# Recognizing an acidic sheet on a Ruminococcus DUF4367 protein

A phenylalanine surrounded by acidic side chains marked the binding site on the target, a DUF4367 domain-containing protein from Ruminococcus sp. AM43-6. The binder was an 88-residue miniprotein. All structures and outcomes here were predicted rather than measured, and real binding may differ.

Target sequence: MFASSNDNNTDVWNVHGDVPADDLTDAFVCCEPTYIPNGFAEQDRIQEETMLIIDYSSNNEFIEYTQSSILTNNQIDTQNRTTEKVSINDNDALLSYDAYTSTIVWTDGRYSYTITGDLCKSDIIKMADSVNSTK

Starting binder: GIERFLEVIQSFPGLEVEVKRLTEKRLIARVTNKNTGKYQNIFIRYEKKPNYSFFHLATENFESLIPIKDDEDKAADVLRQQLKALAQ

Folding the sequences together gives this model.
Amino acid sequence: MFASSNDNNTDVWNVHGDVPADDLTDAFVCCEPTYIPNGFAEQDRIQEETMLIIDYSSNNEFIEYTQSSILTNNQIDTQNRTTEKVSINDNDALLSYDAYTSTIVWTDGRYSYTITGDLCKSDIIKMADSVNSTK
Amino acid sequence: GIERFLEVIQSFPGLEVEVKRLTEKRLIARVTNKNTGKYQNIFIRYEKKPNYSFFHLATENFESLIPIKDDEDKAADVLRQQLKALAQ
């Protein structure tokens, strides 16, 4: 579910999902992309109790994937960017992009997902689609 | 760059700070409220490119992704807002 809300500017989108109490006590289940754009390879990985972050790089370009069990108050800068609502694995997603970068955020109700970096709209959608939530 | 965000965290009143990772592009810090003992991890990526800068701030209940064209000050302000919330 997406809602546009701002404290005092129009450049912010909030992504909000319901997180059942039982999901907050369950162990973190890593879900990661299976499609990575040509030329990118994993360079770094940070795994914490509530957060998985994977960095991919290709020369001087990067892509960052984040999976978090925290589902509140995602802010995405949309100033001077194109913003679109798209569907990722039957979930509403917010896509924001310009000539240099793309960012996409979505939730499946248990985790919040973010992909951002030096990649085009079509690649970021395909990468996001390749993230398989566990049941 | 990343050093600026570390200075902002380390100097913020009411918080204890443990730096877990510091590189040219990434800062991870555990921040504990001195009064309540509650803590959160703060994850920051900052990368300066010729045509834009990228700032990603994540905590356990907040995330901000800003492709910062020209204003590290905006990123620092976002960080300060989150530190104020954590220090409450």
């Amino acid at each position: 579910m997406f809602a546009s809300s701002n404290d005092n500017n129009t450049d912010v989108w909030n992504v909000h999902g319901d997180v059942p109490a039982d999901d907050l006590t369950d162990a973190f289940v890593c879900c990661e992309p299976t499609y990575i754009p040509n030329g990118f390879a994993e360079q770094d990985r940070i795994q914490e109790e509530t957060m998985l972050i994977i960095d991919y790089s290709s020369n001087n370009e990067f892509i960052e994937y984040t999976q978090s069990s925290i589902l509140t108050n995602n802010q995405i800068d949309t100033q001077n960017r194109t913003t679109e609502k798209v569907s990722i694995n039957d979930n509403d997603a917010l896509l924001s992009y310009d000539a240099y970068t793309s960012t996409i955020v979505w939730t499946d109700g248990r985790y919040s997902y973010t992909i951002t970096g030096d990649l085009c709209k079509s690649d970021i959608i395909k990468m996001a689609d390749s993230v398989n939530s566990t049941k | 760059g990343i050093e600026r965000f570390l200075e902002v965290i380390q100097s913020f009143p009411g918080l204890e700070v443990e730096v877990k990772r510091l590189t040219e592009k990434r800062l991870i810090a555990r921040v504990t409220n001195k009064n309540t003992g509650k803590y959160q991890n703060i994850f920051i990526r900052y990368e300066k490119k010729p045509n834009y800068s990228f700032f990603h701030l994540a905590t356990e209940n907040f995330e901000s992704l800003i492709p910062i064209k020209d204003d590290e000050d905006k990123a620092a302000d976002v960080l300060r807002q989150q530190l104020k919330a954590l220090a409450q």

At the outset, binder Arg45, Glu47, Lys49 and Phe54 lay against that phenylalanine, target Phe62, while the binder's fifth strand paired with the target backbone from Asn73 to Asp77. Each variant was built on the best design so far, the incumbent, and compared with it. All mutations were in the binder.

## 1. Lys49Tyr

Lys49Tyr weakened the modelled interaction. On the third strand, lysine had formed a salt bridge with target Asp118 and a hydrogen bond to the Asn60 backbone. Tyrosine preserved only the packing against target Phe62, suggesting that the ring could not replace those polar links.

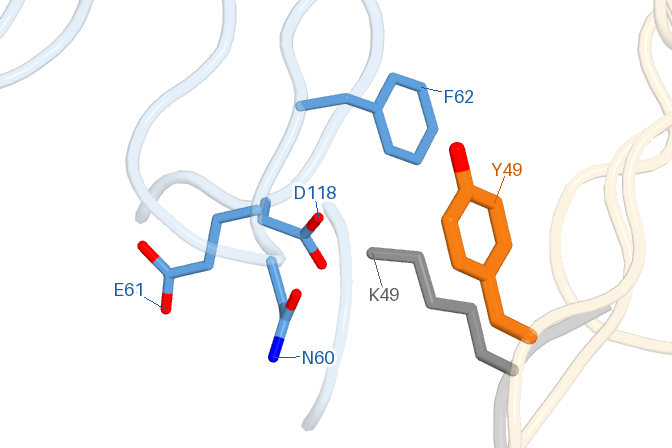
Lys49Tyr with target Asn60, Phe62 and Asp118; in close-ups the old side chain is gray, the new one orange and target residues blue. Each close-up shows one of several predicted models, with close polar atoms joined by dashes; the text goes by what most predictions agree on, which may be fewer bonds.

## 2. Asn61Asp

Asn61Asp was predicted to be neutral and was not retained. This loop position went from marginal contact to backbone hydrogen bonding with target Asn73, which requires no particular side chain.

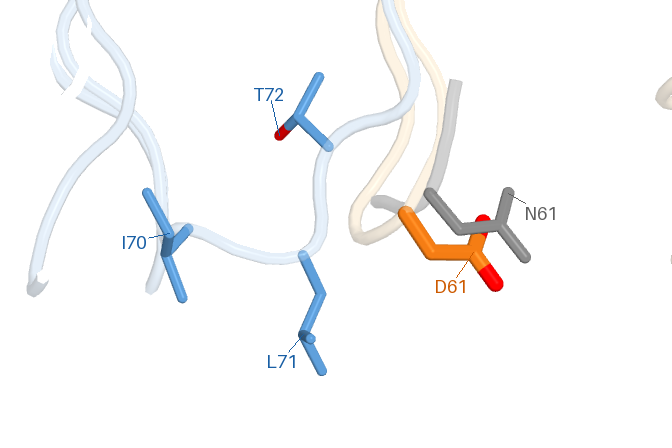
Asn61Asp with target Ile70, Leu71 and Thr72.

## 3. Ser64Asn/Ile68His

Ser64Asn/Ile68His gave a better predicted binder, which became the incumbent. Both positions, on the fifth strand, had been nearly idle. Asn64 now packed against and hydrogen-bonded to target Gln75, while His68 bonded to the target's Gln79 backbone and rested on Arg81. Hydrogen-bonding side chains plausibly suited this polar edge, although neither mutation was tested alone.

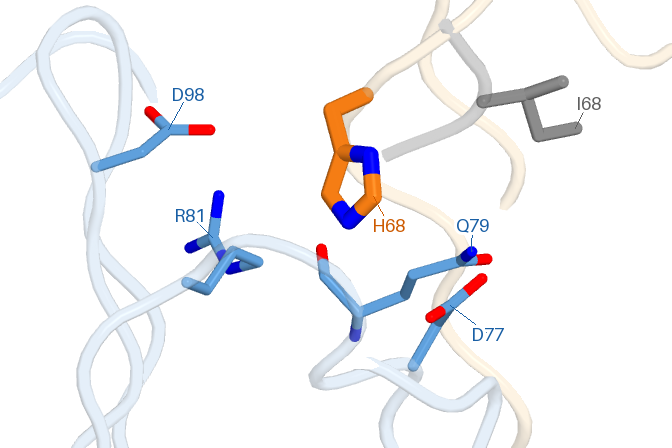
Ile68His with target Asp77, Gln79 and Arg81.

## 4. Lys49Arg/His56Tyr

Lys49Arg/His56Tyr was inferior by the score. Arginine reproduced the lysine's contacts, but position 56, on the fourth strand, exchanged a hydrogen bond to target Glu64 for packing on Thr66. Binder Glu63 also lost its backbone pairing with target Asn73 and Gln75. These losses may have mattered, but neither mutation could be singled out.

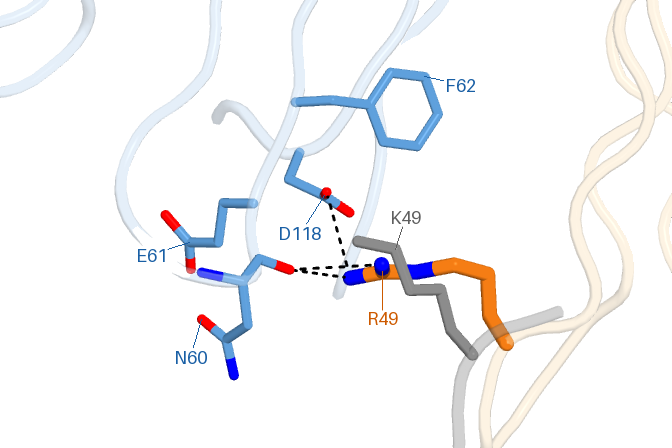
Lys49Arg with target Asn60, Phe62 and Asp118.

## 5. Asn61Asp

Asn61Asp, repeated on the new incumbent, left the modelled interaction about the same and was set aside. This time asparagine had the backbone bond to target Asn73 and aspartate lacked it, so that bond apparently counted for little.

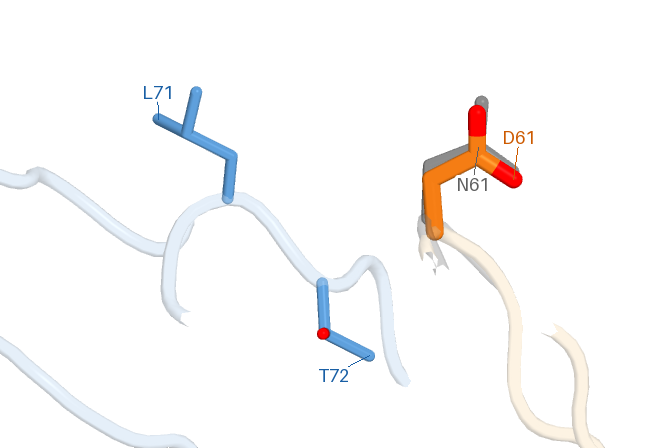
Asn61Asp with target Leu71 and Thr72.

## 6. Pro67Leu

With Pro67Leu the modelled interaction grew stronger, and the mutation was carried forward. Leucine only grazed target Val12 and Asp77, and proline had made little contact either. Nearby, however, binder Phe62 took over backbone pairing with target Asn73 from binder Glu63, which now hydrogen-bonded to target Asn73 and Gln75. Proline lacks an amide hydrogen and restricts the backbone, so its removal may have let the fifth strand settle differently.

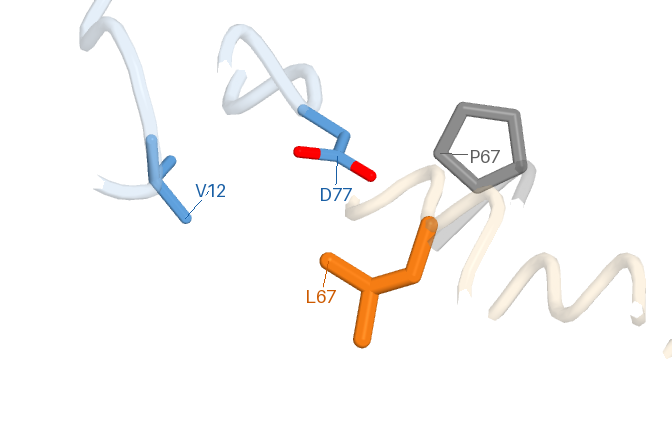
Pro67Leu with target Val12 and Asp77, the old binder laid onto the new pose.

## 7. Tyr52Asn/Lys69Arg

Tyr52Asn/Lys69Arg was less likely to bind, by the model. On the fourth strand, Asn52 kept the tyrosine's contacts with target Asp118 and Thr101 but lost those with Tyr100. In the loop after the fifth strand, Arg69 added a salt bridge to target Asp77 but gave up a hydrogen bond to Gln79. Either exchange could have been costly.

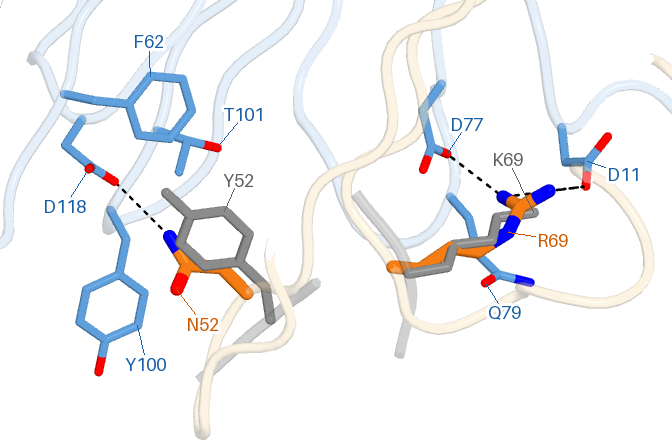
Tyr52Asn/Lys69Arg with target Asp11, Asp77, Gln79, Tyr100, Thr101 and Asp118.

## 8. Lys69Arg

Lys69Arg alone was predicted to be deleterious. Arginine maintained the lysine's salt bridge to target Asp11 and hydrogen bond to Gln79, and added a bridge to Asp77. These contacts did not explain the decline.

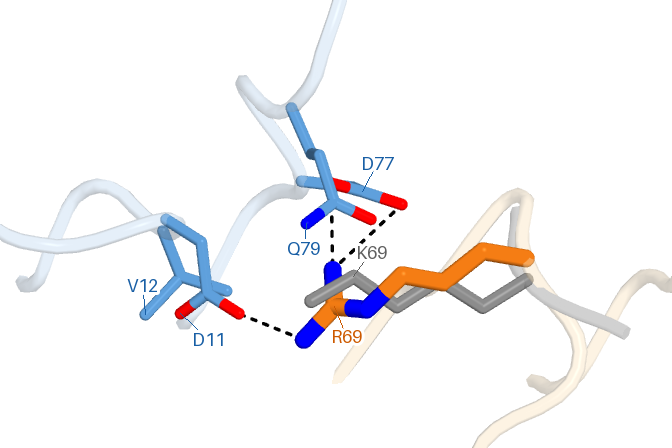
Lys69Arg with target Asp11, Asp77 and Gln79.

## 9. Tyr52Asn

On its own, Tyr52Asn produced a poorer predicted binder. Tyrosine had packed against target Tyr100 and Thr101 while hydrogen-bonding to Asp118. The shorter asparagine scarcely reached the target, implying that the ring supplied both surface and reach.

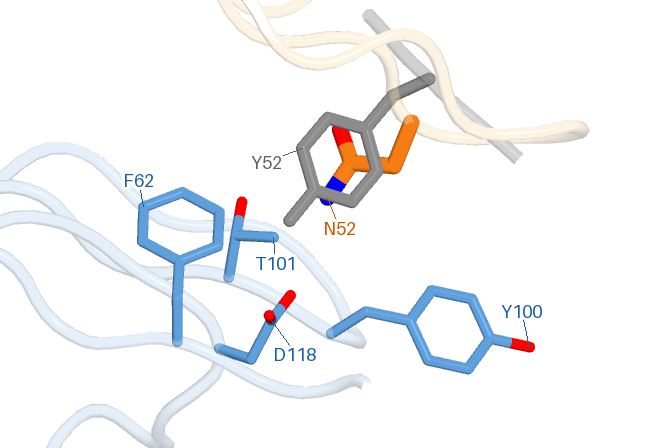
Tyr52Asn with target Tyr100, Thr101 and Asp118.

## 10. Arg26Thr

The modelled interaction weakened with Arg26Thr. From the second strand, arginine had lain across target Ile46 and formed salt bridges with Asp55 and Glu64. Threonine, short and uncharged, made no lasting contact, which probably accounted for the result.

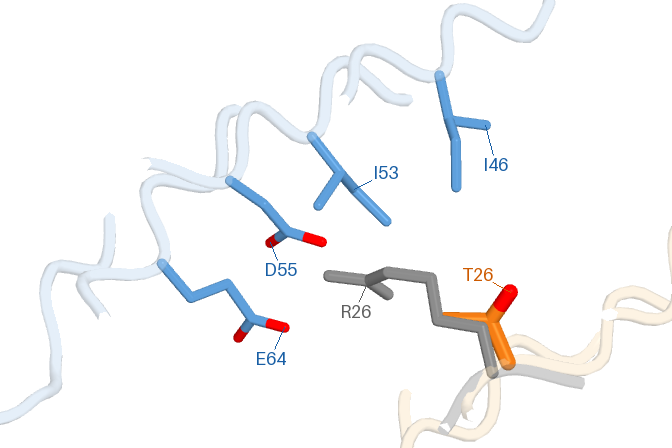
Arg26Thr with target Ile46, Asp55 and Glu64.

## 11. Lys49Gln

Lys49Gln was inferior to the incumbent by the score. Glutamine lost the salt bridge to target Asp118 and the bond to the Asn60 backbone. As with tyrosine, an uncharged side chain seemed a poor substitute beside this carboxylate.

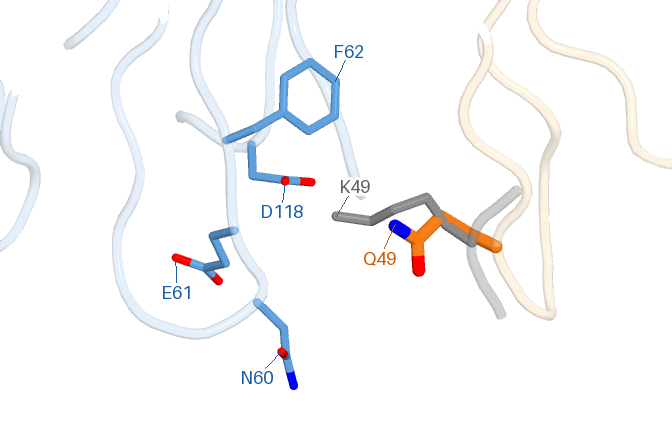
Lys49Gln with target Asn60, Phe62 and Asp118.

## 12. Asn41Gln/Tyr52Phe

The model rated Asn41Gln/Tyr52Phe less likely to bind. Gln41, on the third strand, gained a hydrogen bond to target Glu48. Phe52, lacking a hydroxyl, stayed on target Thr101 but lost the Asp118 bond and the Tyr100 packing. Those losses were a plausible cause, though the two mutations were not separated.

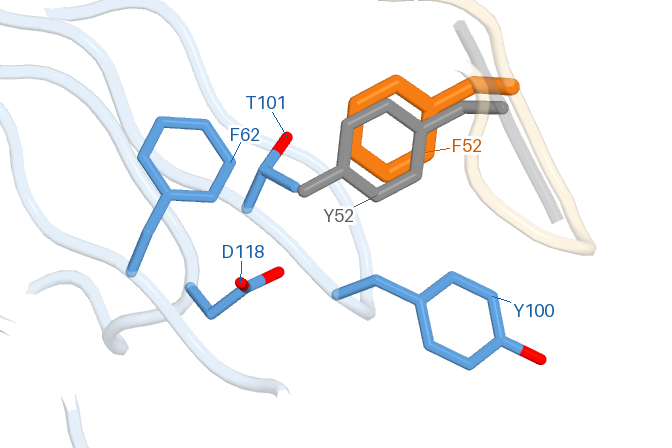
Tyr52Phe with target Tyr100, Thr101 and Asp118.

## 13. Asn41Tyr

Asn41Tyr made a poorer predicted binder. Asparagine had only brushed target Glu48, whereas tyrosine packed on Glu49. Meanwhile, binder Lys20 lost its salt bridge to target Glu48 and the fifth strand's hydrogen bonds rearranged, perhaps outweighing the new packing.

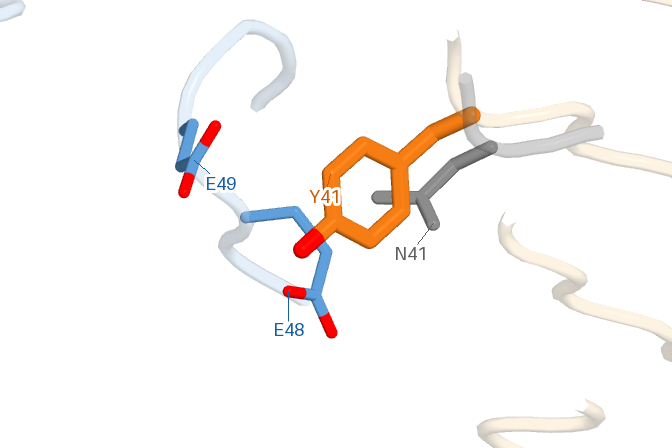
Asn41Tyr with target Glu48 and Glu49.

## 14. Arg21Tyr/Glu60Val

Arg21Tyr/Glu60Val was predicted to be deleterious. On the first strand, Tyr21 still packed on target Ile46, but the salt bridge to Asp44 became a hydrogen bond. In a loop, Val60 removed a negative charge near target Glu49 and packed on Thr50. The lost bridge may have contributed, but its effect was not isolated.

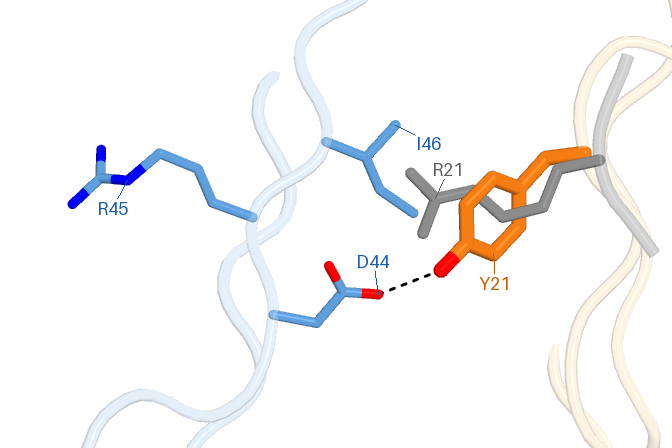
Arg21Tyr with target Asp44, Arg45 and Ile46.

## 15. Glu60Phe

Glu60Phe left the modelled interaction weaker. Like valine, phenylalanine removed the like-charge pairing with target Glu49 and packed on Thr50, while binder Asn64 lost contact with target Leu71. The contacts offered no clear explanation, and relieving an apparent repulsion was not enough.

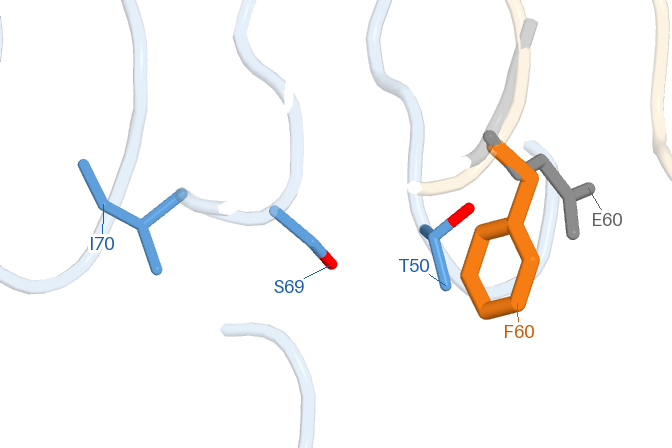
Glu60Phe with target Thr50, Ser69 and Ile70.

## 16. Arg21Asp/Lys49Arg

By the score, Arg21Asp/Lys49Arg was inferior. Arg49 retained the lysine's polar contacts and packed on target Phe62. Asp21 lost the bridge to target Asp44 and most contact with Ile46, and binder Arg26 switched from target Glu64 to Asp44. Charge reversal on this acidic face was the likelier cause, although Lys49Arg was never tested alone.

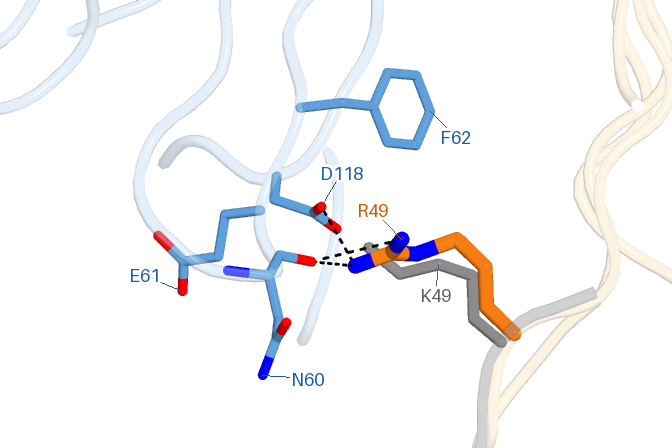
Lys49Arg with target Asn60, Phe62 and Asp118.

## The resulting design

The best design was variant 6, carrying Ser64Asn/Pro67Leu/Ile68His. It was a far better predicted binder than the start, with a confidently modelled interface.

Its sequence: GIERFLEVIQSFPGLEVEVKRLTEKRLIARVTNKNTGKYQNIFIRYEKKPNYSFFHLATENFENLILHKDDEDKAADVLRQQLKALAQ

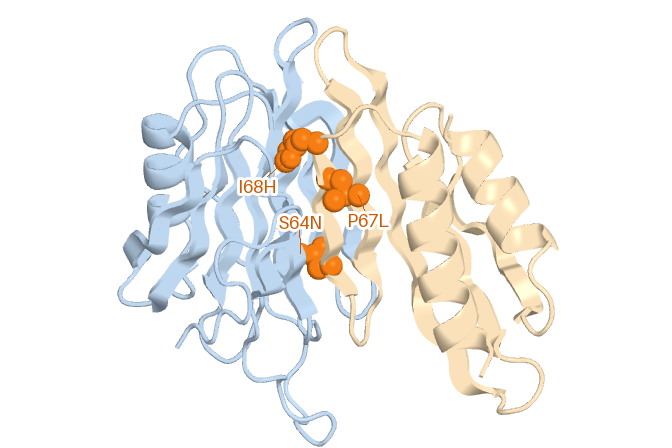
The whole final complex, with the target pale blue, the binder pale orange and side chains that differ from the start as orange spheres.

## What the target wants

The predictions favored long, positive side chains facing the acidic sheet: binder Arg26 at target Asp55 and Glu64, Lys49 at Asp118 and, less certainly, Arg21 at Asp44. At binder position 52 they favored tyrosine, which combined packing on target Tyr100 with a bond to Asp118. Binder Phe43 covered target Met51 and Ile53, and binder Phe54 covered target Phe62, although neither was varied.

Along the fifth strand, the model preferred the Asn64 and His68 pair, with leucine rather than proline at 67. The pairing had shifted by one residue from the start, so that binder Asn64 and Ile66 held the backbone of target Asn73, Gln75 and Asp77.

The predictions disfavored removing the positive charge at binder positions 26 or 49, shrinking Tyr52, placing aromatic rings at 41 or 60, and replacing Lys69 with arginine, even where a substitution added contacts.